# Side-chain replacements in a nanobody designed against a DUF559 protein

The target was a bacterial DUF559 domain-containing protein: MAALYSFAFVEENMQQYNKNLKSNARRLRRDMTLQECRLWYDFLKKLPIPVYRQRMLGNYIVDFYIASKKLVIEIDGAQHQMAENRLADAERDKVLHDRGMTIKRYSNQDINRNFIAVCEDLLKTLGVTVDQMKK

The starting binder was a nanobody (VHH): QVQLQESGGGLVQAGGSLRLSCAASGSISSLNMWTWYRQAPGKQREWVATMFNGRVLDYASSVEGRFTLSRDNAKNTVYLQMNSLKPEDTAVYYCNLKTESGDYWGQGTQVTVSS

A model of the two together, with the target as the first chain:
Amino acid sequence: MAALYSFAFVEENMQQYNKNLKSNARRLRRDMTLQECRLWYDFLKKLPIPVYRQRMLGNYIVDFYIASKKLVIEIDGAQHQMAENRLADAERDKVLHDRGMTIKRYSNQDINRNFIAVCEDLLKTLGVTVDQMKK
Amino acid sequence: QVQLQESGGGLVQAGGSLRLSCAASGSISSLNMWTWYRQAPGKQREWVATMFNGRVLDYASSVEGRFTLSRDNAKNTVYLQMNSLKPEDTAVYYCNLKTESGDYWGQGTQVTVSS
């Protein structure tokens, strides 16, 4: 359920900004990076719990979101056109944290070179064991 | 410095077949993703099919059952076999390759299906 984002506030403040954001979200879904595809198809899709791709949370698009754990997962560089500087990233992280979200952030290098470690970190965070993964 | 070269386009009658190729120059990483797109005049670019790490992920519904994506690792080449072609398949077909080092596009190859 997307109860966190069904507020009238979300709809009233979604004027032109959210329309542009939704358009960008659809474009980003079509143009996932290699690292996003690796994380999704080789791991996240196989989790026994729902994972959302390119999810709008308030005024932000996150790479992956696990609602049951309030977990946001970000890959550096996955949002080149939306995240322009460190100040904006810090403000975004603060808003998400204030809403009770945990943010896990990985670099492209983490995905390229340390993929197993990324998956183990996420399993630990989620409380999921390898035996519970879909095949 | 990867360069892509599409080939295999041309003029064909409806119901016919074409096989597009996209060859990459040089070495590419084992972690890679190949995607075909197409763009008809006056229309938005349309996703056609994607292969991630040698595994076909999906086809656009408009081409499913008619198009087949495959690869030859030894030649760093992917193929799009297009069967039962329709006039609405007329477009410039673009190959995209994503690797650990970059995101590369070919120049496109024209496919024209006459009625």

The site comprised a target loop, Arg29 to Thr33, and nearby helical residues, notably Leu34, Cys37, Arg38, Tyr41, Asp42 and Asn112. Numbering is sequential along each chain and follows no antibody scheme. All structures were predicted, and the binding outcomes were computed from their interfaces rather than measured. Each mutant was compared with its parent, the best design at that point.

## 1. M33F and F52K

Binder Met33, in CDR1, lay against target Leu34 and Cys37, while Phe52, in CDR2, covered both of these plus Arg38, Tyr41 and Asp42. The M33F and F52K changes seemed to hurt predicted binding severely. No reliable pose emerged. Lysine may have been repelled by target Arg38, or phenylalanine may have crowded position 33.

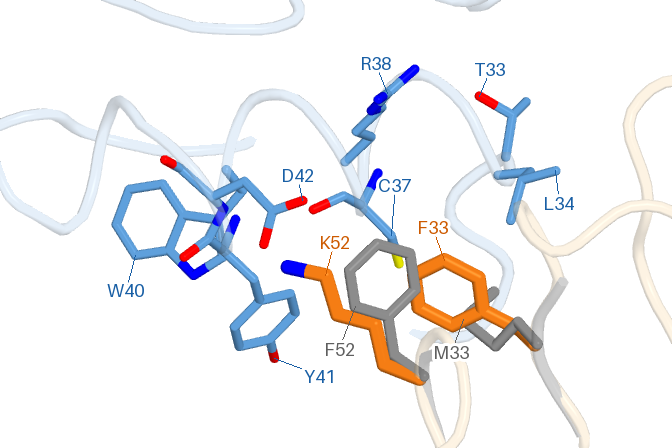
F52K and M33F overlaid on the parent's pose near target Leu34, Cys37 and Tyr41, with old side chains gray, new ones orange and target residues blue. The close-ups each come from a single predicted structure, whose polar contacts are dashed; the description keeps to bonds found in a majority of the models.

## 2. E100D and D103K

In CDR3, Glu100 touched target Asn112 and formed a salt bridge with Arg113, whereas binder Asp103 had no steady partner. Adding E100D and D103K was expected to leave binding about the same, and the parent was retained. The shorter Asp100 only grazed target Leu34 and Asn112, and binder Lys103 stayed unengaged, suggesting that the salt bridge was dispensable.

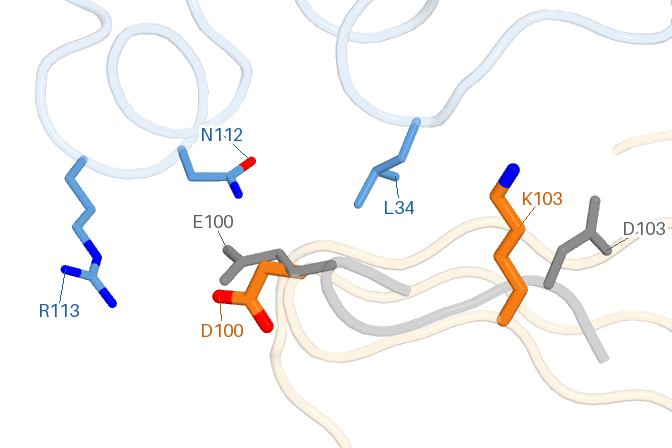
E100D and D103K with target Leu34, Asn112 and Arg113.

## 3. L31W and K98V

Leu31 of CDR1 rested on target Leu34 and Arg38; Lys98 of CDR3 brushed target Met32 and Leu34. Applied to this binder, L31W and K98V were predicted to be strongly detrimental. The mutant could not be placed confidently, perhaps because tryptophan was too bulky, although losing the lysine could also have mattered.

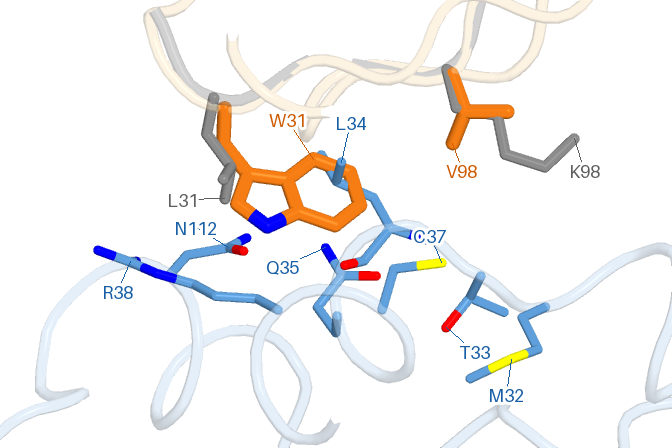
L31W and K98V overlaid on the parent's pose near target Met32, Leu34 and Arg38.

## 4. M33I and F52N

M33I and F52N replaced the two binder residues that shared target Leu34 and Cys37. The changes appeared to do great harm to modelled binding. No dependable complex was obtained. Small, polar asparagine probably could not cover the helix as a ring did, though the branched isoleucine was not tested separately.

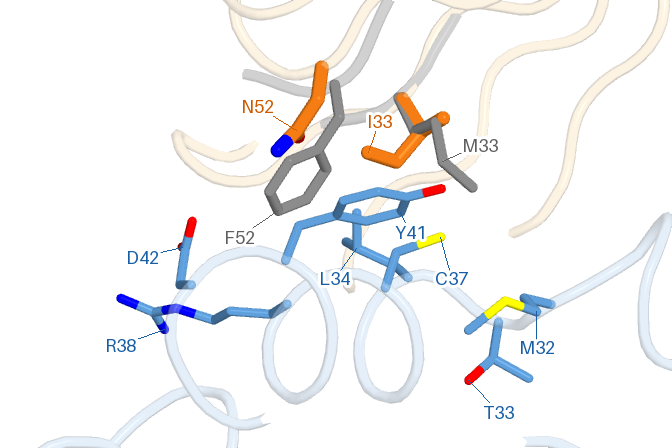
F52N and M33I overlaid on the parent's pose near target Leu34, Cys37 and Tyr41.

## 5. F52D and E100V

F52D removed the ring lying on the target helix, and E100V removed the acid paired with target Arg113. Together they were expected to make binding much weaker. The pose was uncertain. An aspartate at position 52 would plausibly be costly to bury, especially beside target Asp42.

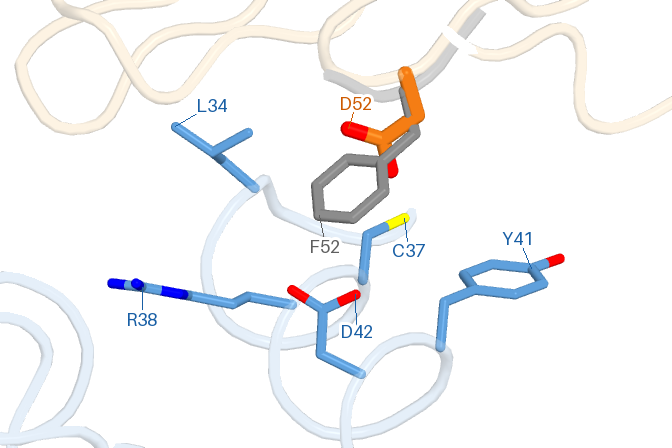
F52D overlaid on the parent's pose near target Arg38, Tyr41 and Asp42.

## 6. N32L, F52A, R55L and L57V

Asn32 of CDR1 skimmed target Leu34. In CDR2, alongside Phe52, Arg55 formed a salt bridge with target Asp42, and Leu57 met target Tyr41. N32L, F52A, R55L and L57V were predicted to be highly detrimental. No convincing arrangement was found, possibly because so much of CDR2's contact surface was trimmed at once.

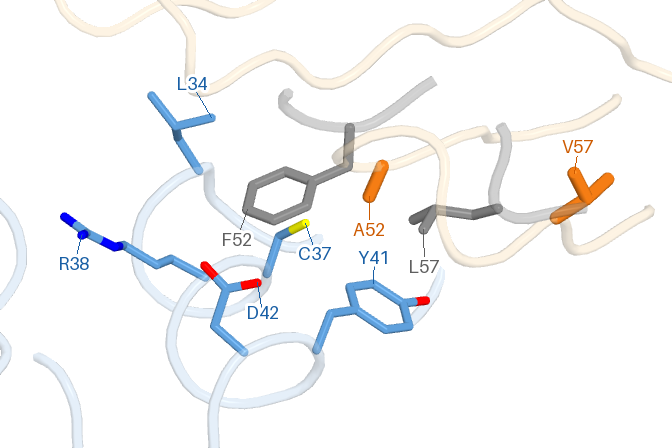
F52A and L57V with target Arg38, Tyr41 and Asp42.

## 7. F52Q and N53L

F52Q replaced the binder's helix-facing ring, and N53L altered a neighbour with no consistent target contact. The pair seemed to hurt computed binding badly. The mutant lacked a trustworthy pose, suggesting that a flexible amide was a poor substitute for a flat aromatic surface.

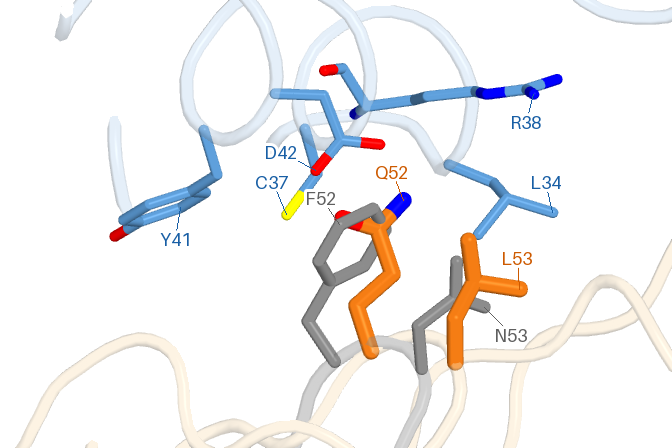
F52Q and N53L with target Leu34, Cys37 and Tyr41.

## 8. L31V and F52Y

L31V shortened the side chain on target Leu34 and Arg38, while F52Y added a hydroxyl to the ring beside target Asp42. Adding both was expected to make binding tighter, and this mutant became the parent. Both positions kept their packing, binder Tyr52 gained a hydrogen bond to target Asp42, and binder Met33 reached target Thr33. The hydrogen bond was a plausible cause, although valine may have contributed.

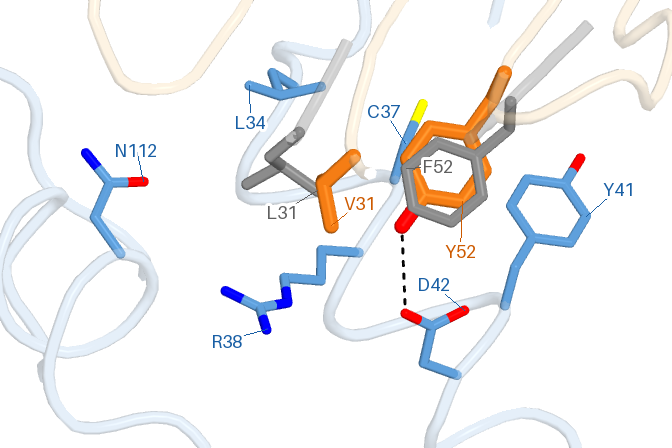
F52Y and L31V with target Leu34, Arg38 and Asp42.

## 9. T50V and T99I

Thr50 of CDR2 and Thr99 of CDR3 lightly touched target Arg30 and Leu34, respectively. Applied to the new parent, T50V and T99I were predicted to be detrimental. Val50 had no steady partner, Ile99 remained marginal, and binder Arg55 lost an approach to the like-charged target Lys45. These contacts did not explain the decline.

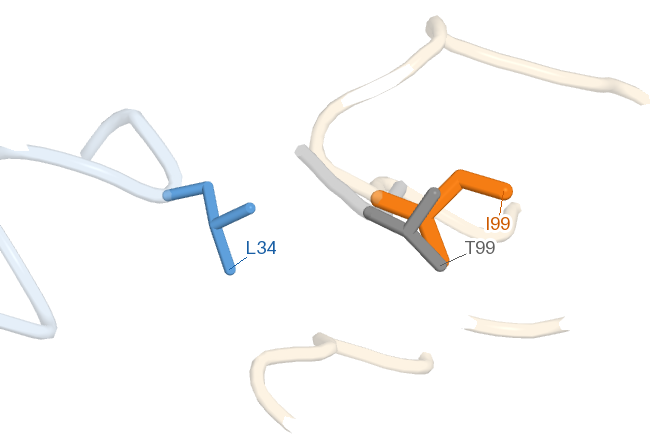
T99I with target Leu34.

## 10. L57I and E100V

Binder Leu57 lay against target Tyr41, and binder Glu100 now only packed against target Asn112. The L57I and E100V changes seemed to help predicted binding, and both were carried forward. Each kept its contact, and Ile57 also reached target Arg29. Binder Asp58 gained salt bridges with target Arg26 and Arg29, and binder Tyr59 a backbone hydrogen bond to Arg26. Closer seating of CDR2 against these arginines may explain the gain, but neither replacement was isolated.

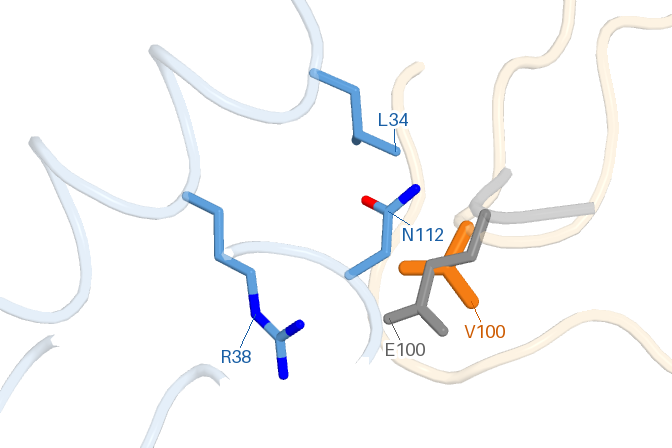
E100V with target Leu34, Arg38 and Asn112.

## 11. V31L and Y52L

V31L restored leucine against target Leu34 and Arg38, while Y52L removed the tyrosine bonded to target Asp42. Adding them was expected to weaken binding. The pose shifted: Leu52 barely reached the helix, and binder Met33 left target Thr33. New contacts, from binder Leu31 to target Asn112 and from binder Arg55 to target Asp42, apparently could not offset the missing ring.

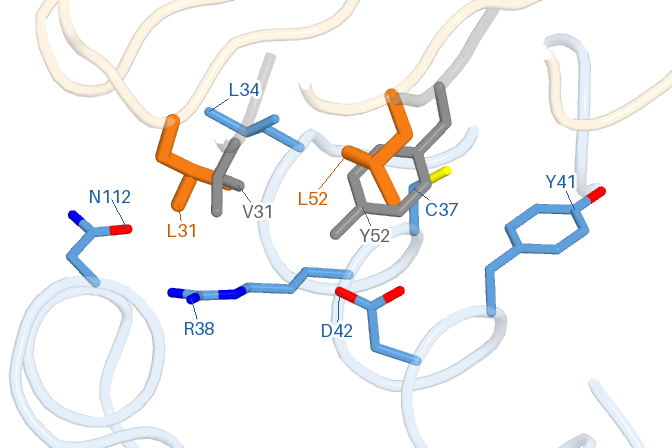
Y52L and V31L with target Leu34, Tyr41 and Asn112.

## 12. N32D, M33S, R55N and I57R

In CDR1, Asn32 grazed target Leu34, and Met33 covered target Thr33 and Leu34. Binder Arg55 and Ile57 shared target Tyr41, with Ile57 also touching target Arg29. N32D, M33S, R55N and I57R were predicted to be severely detrimental. No reliable complex resulted, perhaps because polar side chains displaced hydrophobic packing and brought positive charge near Arg29.

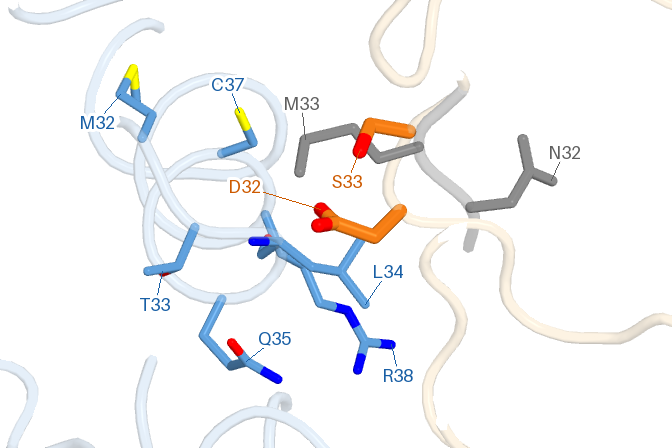
M33S and N32D overlaid on the parent's pose near target Thr33 and Leu34.

## 13. D58N and T99P

Asp58 of CDR2 paired with target Arg26 and Arg29, whereas binder Thr99 scarcely met target Leu34. The D58N and T99P changes appeared to hurt modelled binding. Neutral Asn58 merely brushed target Arg30; binder Val31 and Tyr52 lost target Leu34, and binder Ile57 lost target Arg29. The missing salt bridges were a likely cause, though proline may also have distorted CDR3.

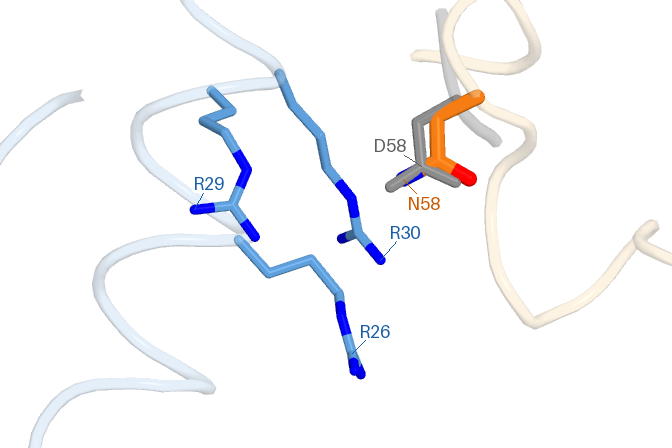
D58N with target Arg26, Arg29 and Arg30.

## 14. Y52F and V100D

Y52F removed the hydroxyl bonded to target Asp42, and V100D put an acid where valine met target Asn112. The pair was expected to make binding weaker. Phe52 kept its other helix contacts but lost Asp42, Asp100 still touched Asn112, and binder Ser61 left target Arg26. This supported a role for the hydroxyl without excluding a penalty from the added charge.

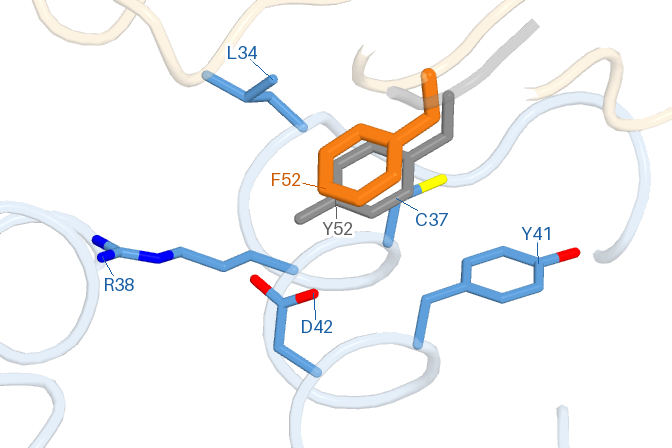
Y52F with target Arg38, Tyr41 and Asp42.

## 15. R55L, I57E, D58E and K98Y

Binder Arg55, Ile57 and Asp58 together spanned target Tyr41, Arg29 and Arg26, while binder Lys98 skimmed target Leu34. Applied to the parent, R55L, I57E, D58E and K98Y were predicted to be very detrimental. The binder's placement was unresolved. Glutamate may have suited packing on Tyr41 poorly, and the longer acid at position 58 may have misaligned the salt bridges.

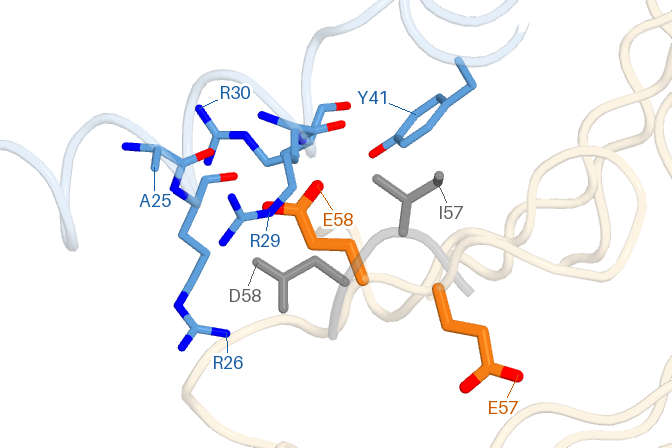
D58E and I57E overlaid on the parent's pose near target Arg26, Arg29 and Tyr41.

## 16. N32R, R55L, I57T and V100I

N32R changed a marginal contact with target Leu34, R55L and I57T changed two with target Tyr41, and V100I enlarged the residue on target Asn112. The combination seemed to hurt predicted binding greatly. Without a credible pose the cause remained unclear, though an arginine at position 32 may have been unwelcome near target Arg38.

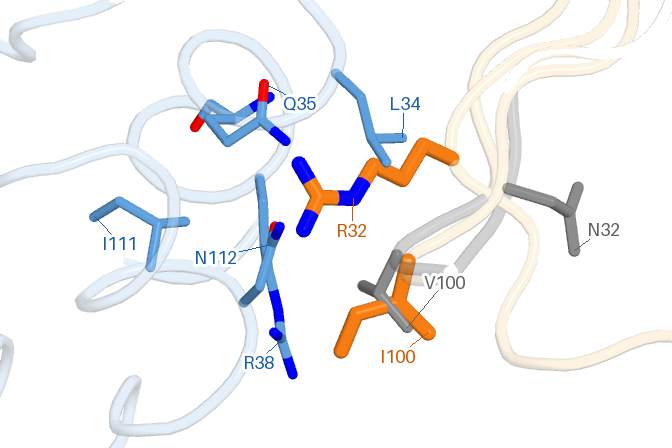
N32R and V100I overlaid on the parent's pose near target Leu34, Arg38 and Asn112.

## 17. Y52V, R55M, I57P and D58N

Y52V, R55M, I57P and D58N replaced the CDR2 residues that engaged the target's Tyr41 helix, Arg26 and Arg29. Adding them was expected to make binding far weaker. No pose was well supported. The ring and the negative charge had both gone, and proline may have strained the backbone, so no single cause could be assigned.

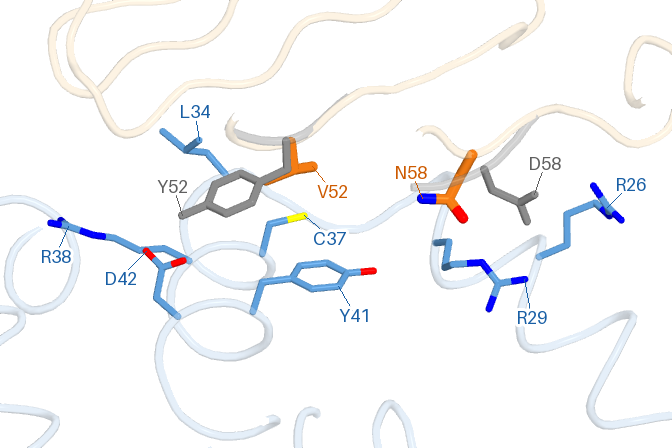
Y52V and D58N overlaid on the parent's pose near target Arg26, Arg29 and Tyr41.

## 18. M33L, T50Q, Y59D and D103N

Binder Met33 rested on target Thr33 and Leu34, and binder Tyr59 made a backbone hydrogen bond to target Arg26; binder Thr50 and Asp103 had no steady partners. M33L, T50Q, Y59D and D103N were predicted to be beneficial, and all were kept.

Leu33 covered target Cys37 as well as Thr33 and Leu34. Gln50 lay against target Asp31 and hydrogen-bonded to the backbone of target Met32. In the binder framework, Tyr37 regained a hydrogen bond to Asp31 present in the starting design, and Trp47 packed against the same residue. Binder Asp59 and Asn103 were unengaged, while Ile57 and Ser61 lost target Arg29 and Arg26, respectively. Fuller engagement of the target loop, which glutamine could reach more readily than threonine or valine, probably outweighed these losses, though individual contributions were not separated.

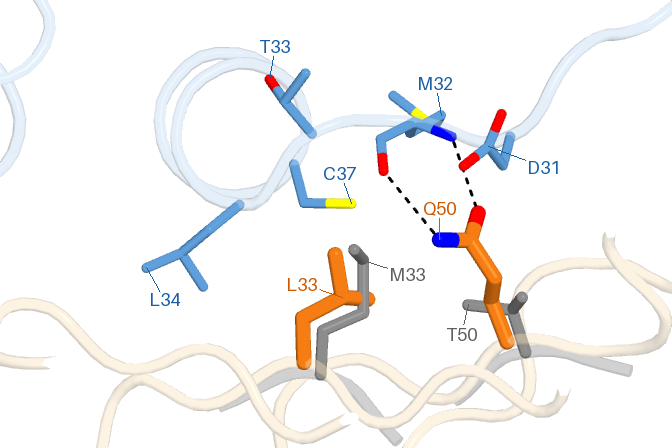
M33L and T50Q with target Asp31, Met32, Thr33, Leu34 and Cys37.

## The final design and the target's preferences

Mutant 18 was the best design overall, with a confidently modelled interface and far better predicted binding than the start. It carried L31V, M33L, T50Q, F52Y, L57I, Y59D, E100V and D103N.

Its sequence was: QVQLQESGGGLVQAGGSLRLSCAASGSISSVNLWTWYRQAPGKQREWVAQMYNGRVIDDASSVEGRFTLSRDNAKNTVYLQMNSLKPEDTAVYYCNLKTVSGNYWGQGTQVTVSS

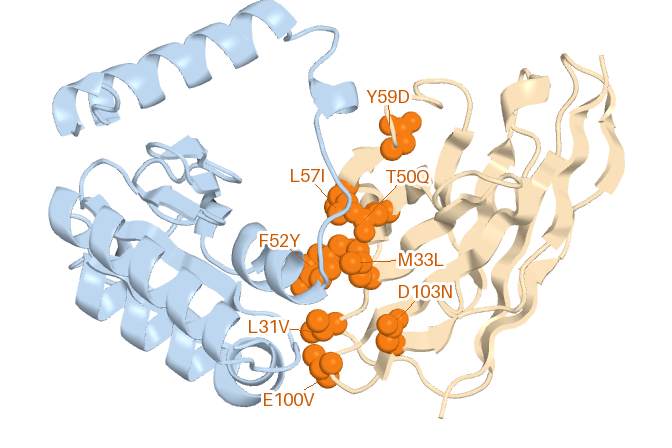
The final complex, with the target pale blue, the binder pale orange and side chains differing from the start as orange spheres.

The predictions favored an aromatic residue at binder position 52, preferably tyrosine, which covered the target helix and hydrogen-bonded to its Asp42. Around it they favored moderately sized aliphatic side chains: valine at 31 and leucine at 33 around target Leu34, isoleucine at 57 on target Tyr41, and valine at 100 on target Asn112. Polar contacts completed the interface, with binder Gln50 and Tyr37, supported by Trp47, engaging the target loop, and binder Asp58 supplying a negative charge for target Arg29. A salt bridge to target Arg113 appeared unnecessary.

The predictions disfavored every mutant lacking a ring at position 52, as well as those with tryptophan at 31, serine at 33, a polar or charged residue at 57, or asparagine at 58. Because replacements always came in combination, the repeated pattern at position 52 was the firmest of these preferences.